Client: The target is the UPF0102 protein EOI86_13195 from Alphaproteobacteria.

Target sequence: MSDTRKQAERRGRWAETFAFLYLVAKGYRPVARRLKTPVGELDLVMRRGEILAVVEVKARPSLDLAAEAISPRQWQRLMRAVEWLTAGRPALARLAIRFDAVLVSGVSIRHVKDAWRP

Starting minibinder: MRFVERSDEDLRMLRELLREFIEEVRRARDAEAAYRAFAKLYRAVARYARSSPSPFAYELLRDIKEGFEYLKEQAPPEIFREFIRKVEELLEE

Predicted complex (target, then binder):
């Protein structure tokens, strides 16, 4: 009853907001938020130094639930999406792409660098 | 499509405010300390939004406000009741 579709949307929006703020505080520069591409949606794209981090945000009632693995198919979709983003953008195309996850439950947050390697 | 384009100075200022906010909330032992951290962050972003209006600044203010409403509804720990009251007063301005 308390965990409706609307509540899940709000949890997800908060998780993405918190992940964004958290990564900015860690020194990441924002590149894109909630970016729709022809081949998929990118939650967060952040930059730090020569790394372009493609960040998938997972929101759950607890961090134990948030640790569920993101499927290889989803990661491959994100890879195609970031390749679309960097096409024709030399400043981004020269960066090393890293796929990260950020797990959020309320005010608990865990940043998993290099969560997937193609 | 939501590309984020911010000047280096804007990002440095926001980063410092966020770093301070996270440290203060992590160390908060009572609602007053948590409120001071939230109020500092919210007022700084609001001031930035007024002096340098942009969709990014207003979206950030909206996201912070909506995030508070969500956390409030999650039956927060007793120690944050006073914090919640104070944030509500701030947001009514």
């Amino acid at each position: 009853m308390s965990d409706t579709r609307k509540q899940a949307e709000r949890r997800g929006r908060w998780a993405e907001t918190f992940a964004f703020l958290y990564l900015v505080a860690k020194g990441y520069r924002p590149v894109a938020r909630r970016l729709k591409t022809p081949v998929g949606e990118l939650d967060l794209v952040m930059r730090r130094g020569e790394i372009l981090a493609v960040v998938e945000v997972k929101a759950r009632p607890s961090l134990d639930l948030a640790a569920e693995a993101i499927s290889p198919r989803q990661w491959q979709r994100l890879m195609r999406a970031v390749e679309w983003l960097t096409a024709g953008r030399p400043a981004l195309a020269r960066l090393a792409i890293r796929f990260d996850a950020v797990l959020v439950s309320g005010v608990s947050i865990r940043h998993v660098k290099d969560a997937w390697r193609p | 499509m939501r590309f984020v384009e911010r000047s280096d100075e804007d990002l440095r200022m926001l980063r410092e405010l966020l770093r301070e906010f996270i440290e203060e909330v992590r160390r908060a032992r009572d609602a007053e300390a948590a409120y001071r951290a939230f109020a500092k962050l919210y007022r700084a972003v609001a001031r930035y939004a007024r002096s340098s209006p942009s969709p990014f600044a207003y979206e950030l203010l909206r996201d912070i406000k909506e995030g508070f409403e969500y956390l409030k509804e999650q039956a927060p720990p007793e120690i944050f009741r006073e914090f919640i009251r104070k944030v509500e007063e701030l947001l009514e301005e």

Consultant: The structures and binding changes discussed here are all computed predictions, not laboratory measurements.

Client: What happens with V4->F/L11->F in the binder?

Consultant: Computed binding goes up, and this mutant becomes the working design. In the binder's opening loop, F4 keeps valine's contact with target P30 and its backbone hydrogen bond to V31, while adding packing against V31, A32 and R33. In helix 1, F11 extends leucine's reach from target R29 and P30 to G27 and Y28. The rings probably cover this surface more fully, though neither mutation can be credited alone.

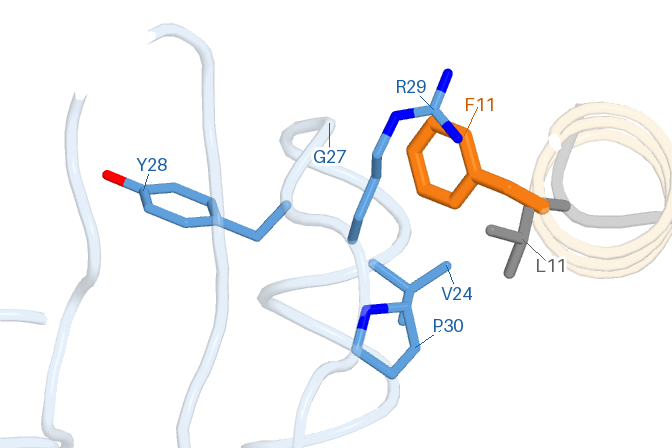
L11->F beside target V24 and G27 through P30, with the old side chain gray, the new one orange and target residues blue. In every panel, a dashed line is a polar contact in that particular model; a bond that most other predictions lack is treated as absent in the text.

Client: How does F38->W/E73->Y fare?

Consultant: The modelled interface deteriorates, so the pair is dropped. Binder position 38, in helix 2, meets target W14 with either ring. In helix 3, E73 forms a salt bridge with target R10, whereas tyrosine finds no lasting partner. Losing that charge pair is a plausible cause, but the bulkier tryptophan may also contribute.

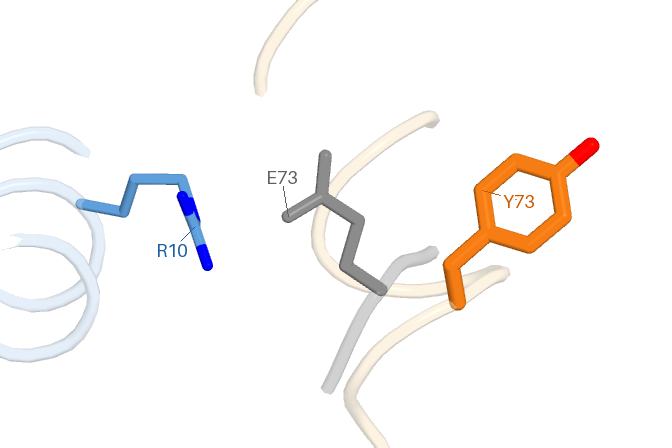
E73->Y beside target R10.

Client: What about F11->I?

Consultant: Predicted binding is essentially unchanged, and F11 stays. Isoleucine retains only target P30 from the ring's patch, and binder R15 moves its hydrogen bond from the backbone of target A25 to that of V24. The ring's extra reach seems dispensable, hinting that F4 matters more in the earlier pair.

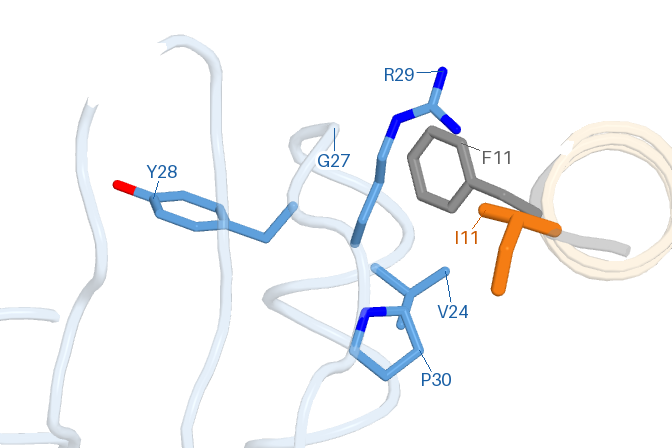
F11->I with target V24 and G27 through P30.

Client: And E82->K, in helix 4?

Consultant: Computed binding holds level, so the working design keeps E82. Glutamate hydrogen-bonds to target S108, while lysine has no persistent contact, and binder F11 also loses target G27. Apparently that hydrogen bond contributes little.

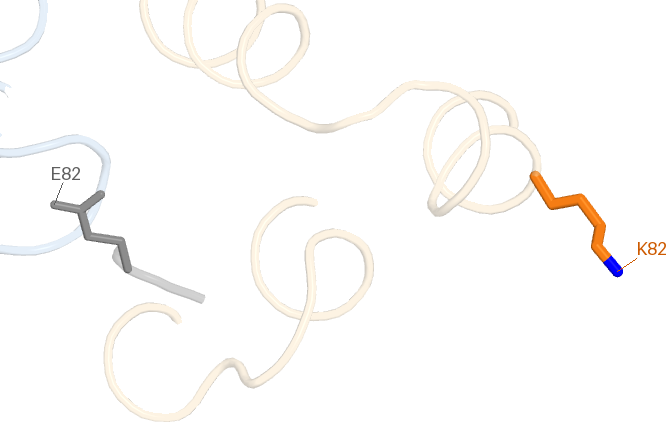
E82->K, with the old binder overlaid on the new pose and no target residue near enough to draw.

Client: What does F38->M do?

Consultant: It leaves the modelled interface about as good as before, and is not carried forward. Phenylalanine rests against target W14 and methionine does not, so that contact appears inessential.

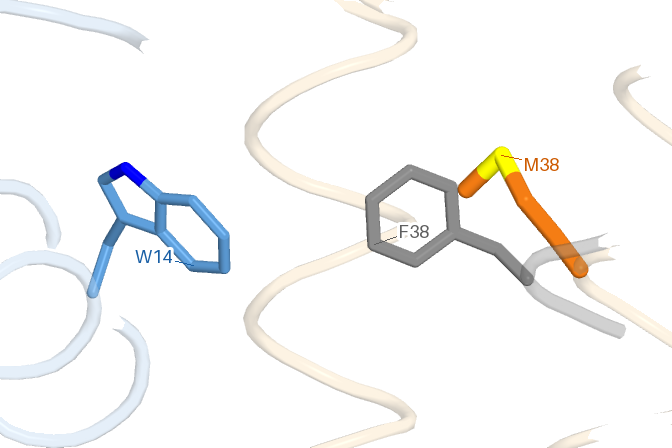
F38->M near target W14.

Client: How about Y70->L, in helix 3?

Consultant: This mutation is predicted to impair binding severely, and Y70 stays. Leucine still meets target R10, R11 and W14, as tyrosine does, but binder L71 loses target W14 and binder L60 loses target F20. A broad aromatic ring can stack against arginine and tryptophan in ways leucine cannot, which may help seat the whole helix.

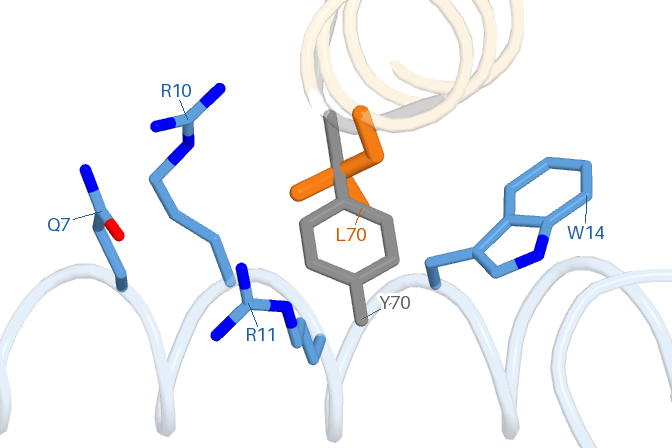
Y70->L among target Q7, R10, R11 and W14.

Client: What happens with F38->H?

Consultant: Computed binding goes down, so F38 remains. Histidine loses the contact with target W14, but methionine does too without penalty, so that loss alone cannot explain it. The position may prefer a hydrophobic side chain to a more polar ring.

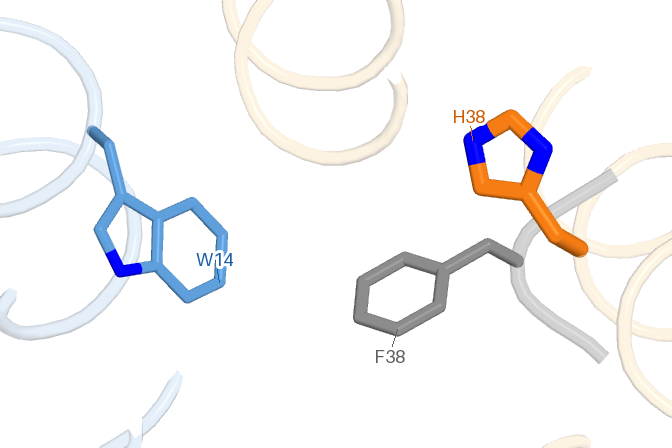
F38->H near target W14.

Client: And D8->E, in helix 1?

Consultant: There is no appreciable change in predicted binding, and D8 is retained. Both acids form a salt bridge with target R29, whose flexible side chain presumably accommodates either length.

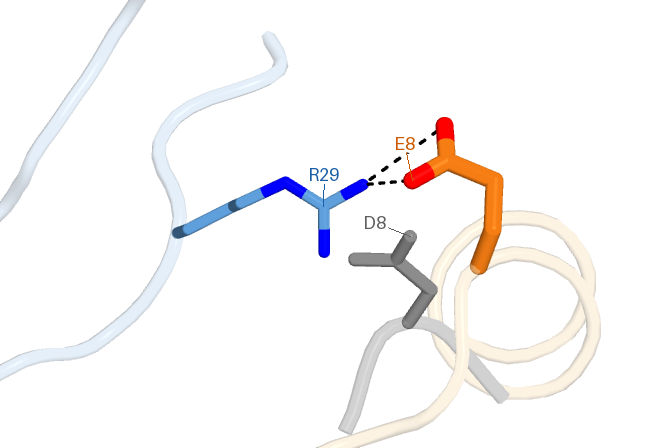
D8->E beside target R29.

Client: What comes of F3->V/I22->F?

Consultant: The modelled interface improves, making this mutant the working design. In the binder's loop, F3 lies against target V31, L85, R89 and L92, while valine only grazes the first three. In helix 1, F22 turns isoleucine's glancing contact with target A25 into firmer packing, and binder M1 gains target R89. Better filling at position 22 may outweigh the lost loop contacts, but the two effects are not separated.

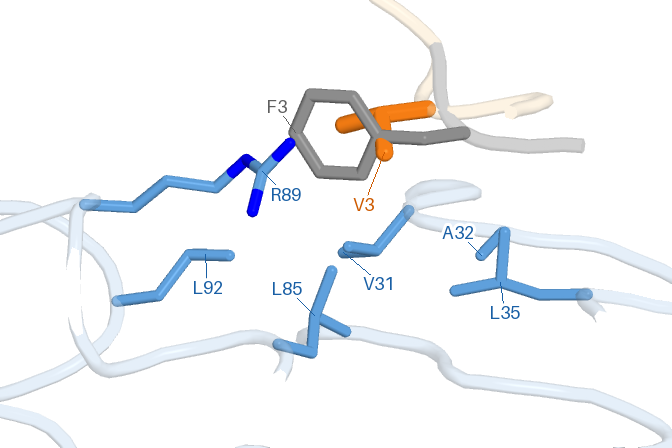
F3->V with target V31, A32, L35, L85, R89 and L92.

Client: How does D63->A, in helix 3, turn out?

Consultant: It is predicted to impair binding and is set aside. Aspartate sits against target T17 and forms salt bridges with R33 and R34. Alanine instead touches target F20 and L21, while binder E59 pairs with target R33. These replacements apparently cannot make up for an acid that engages both arginines.

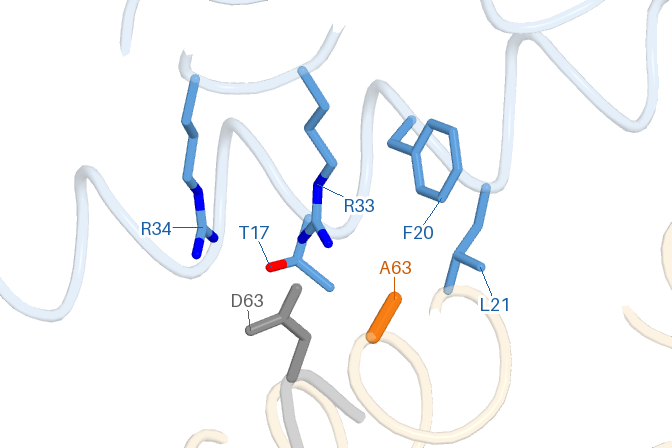
D63->A with target T17, F20, L21, R33 and R34.

Client: What about R6->I, in the opening loop?

Consultant: Computed binding goes up, and I6 joins the working design. The backbone hydrogen bond to target R29 survives, and both I6 and binder F56 now pack against target P30, although binder L14 loosens from target V24. Isoleucine probably suits the nonpolar proline ring, and removing a positive charge near target R29 may help too.

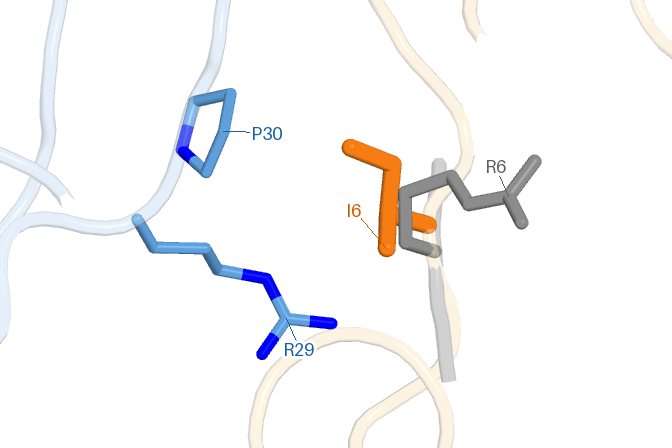
R6->I beside target R29 and P30.

Client: With I6 in place, what does D63->A do?

Consultant: The modelled interface deteriorates sharply, so D63 stays. Both salt bridges vanish, and alanine merely brushes target T17 and R33. Binder E59 again picks up target R33, but binder I6, R15 and R19 lose their packing on target P30, V24 and A25, respectively. That wider loosening may explain the larger penalty.

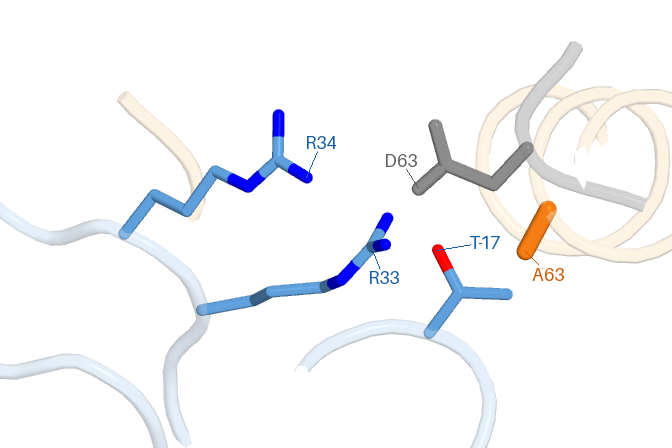
D63->A with target T17, R33 and R34.

Client: And E59->A?

Consultant: Predicted binding stays about the same, and the mutation is not adopted. Neither residue at this helix 3 position holds a contact with the target. E59 seems only to stand in when position 63 is alanine.

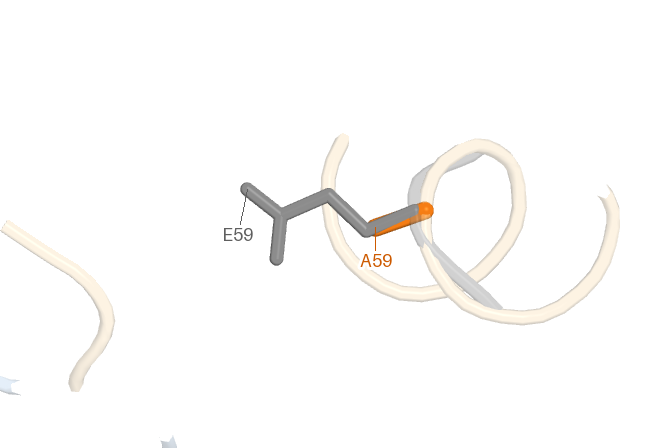
E59->A, with no target residue close enough to show.

Client: What is the effect of L14->N, in helix 1?

Consultant: Computed binding goes down steeply, and the working design keeps L14. Leucine only skims target V24, asparagine has no stable target contact, and binder R2 even gains a backbone hydrogen bond with target R33. The contacts do not explain so large a drop. Asparagine, polar and less favorable in helices, may disturb the binder's own fold.

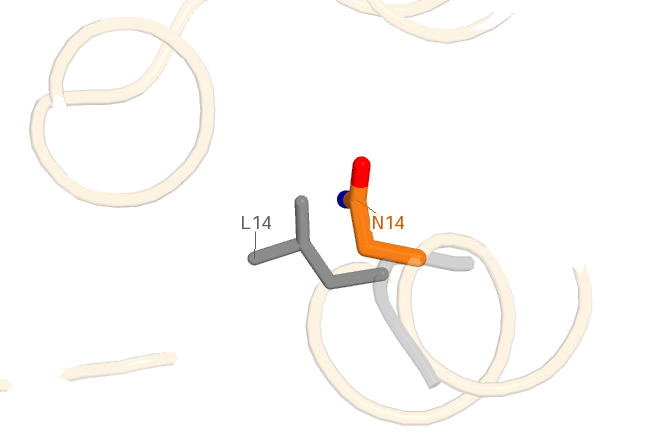
L14->N, with no target residue within drawing range.

Client: How does D63->N compare with the working design?

Consultant: The modelled interface deteriorates, so aspartate is kept. Asparagine preserves the packing against target T17 but forms neither salt bridge, and several contacts shift elsewhere. Since the two side chains are nearly the same size, negative charge is probably what this position needs.

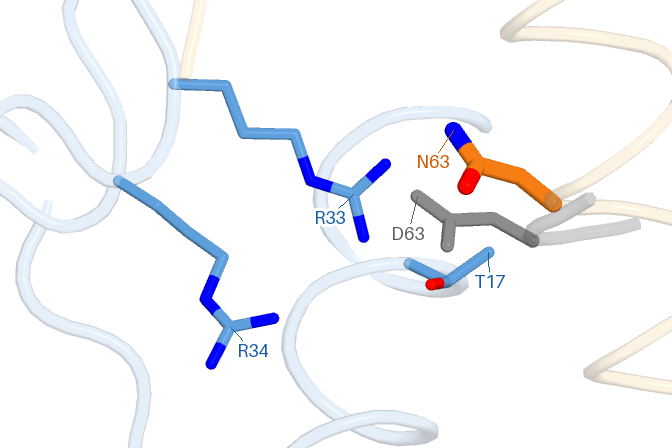
D63->N with target T17, R33 and R34.

Client: What about R2->L/D63->A?

Consultant: The pair is predicted to impair binding greatly and is discarded. At loop position 2, arginine lightly touches target V31, A32 and L35, and leucine adds only a faint contact with R33. A63 trades target T17 and both salt bridges for F20. Binder E59 again pairs with target R33, while binder R15 loses target V24 and binder Y70 loses target R11. D63->A alone already costs heavily, so L2 offers no evident rescue.

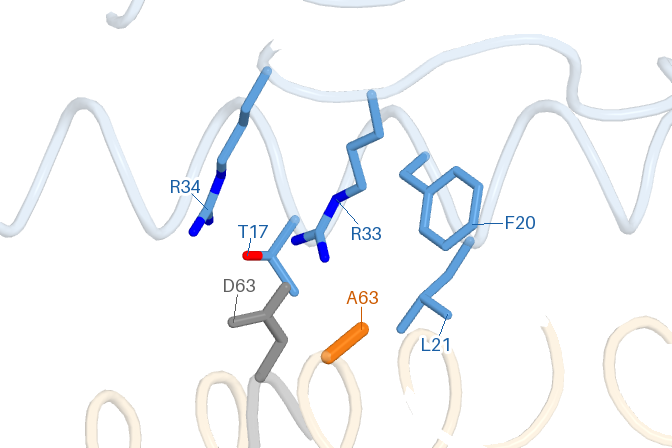
D63->A in the double mutant, with target T17, F20, L21, R33 and R34.

Client: Which design comes out best overall?

Consultant: The one carrying F3->V/V4->F/R6->I/L11->F/I22->F. Its computed binding is far above the starting design's, and its interface is predicted with confidence.

Final sequence: MRVFEISDEDFRMLRELLREFFEEVRRARDAEAAYRAFAKLYRAVARYARSSPSPFAYELLRDIKEGFEYLKEQAPPEIFREFIRKVEELLEE

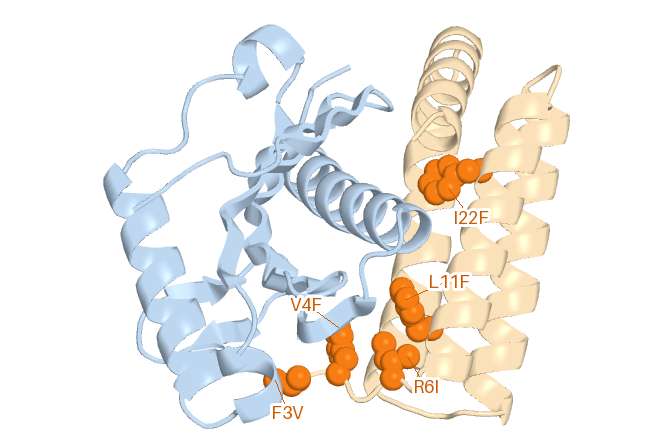
The final complex, with the target pale blue, the binder pale orange and side chains that differ from the start as orange spheres.

Client: So what does this target want from a binder?

Consultant: The predictions favor hydrophobic cover over target G27 through R33, supplied by binder F4, I6 and F11 alongside backbone hydrogen bonds from positions 4 and 6. Isoleucine also serves at 11. In the final model, binder F22 lies against target F18, L21, Y22 and A25, though its benefit is seen only together with V3.

On binder helix 3, they favor an acid at 63 facing target R33 and R34, and an aromatic ring at 70 against target R10, R11 and W14. Either acid suits binder position 8 opposite target R29, and E73 opposite target R10 is probably worth keeping. Binder positions 59 and 82 appear tolerant.

The predictions argue against neutralizing binder D63, replacing Y70 with leucine, or putting polar residues at binder positions 14 and 38, where hydrophobic side chains seem to matter even with little direct target contact.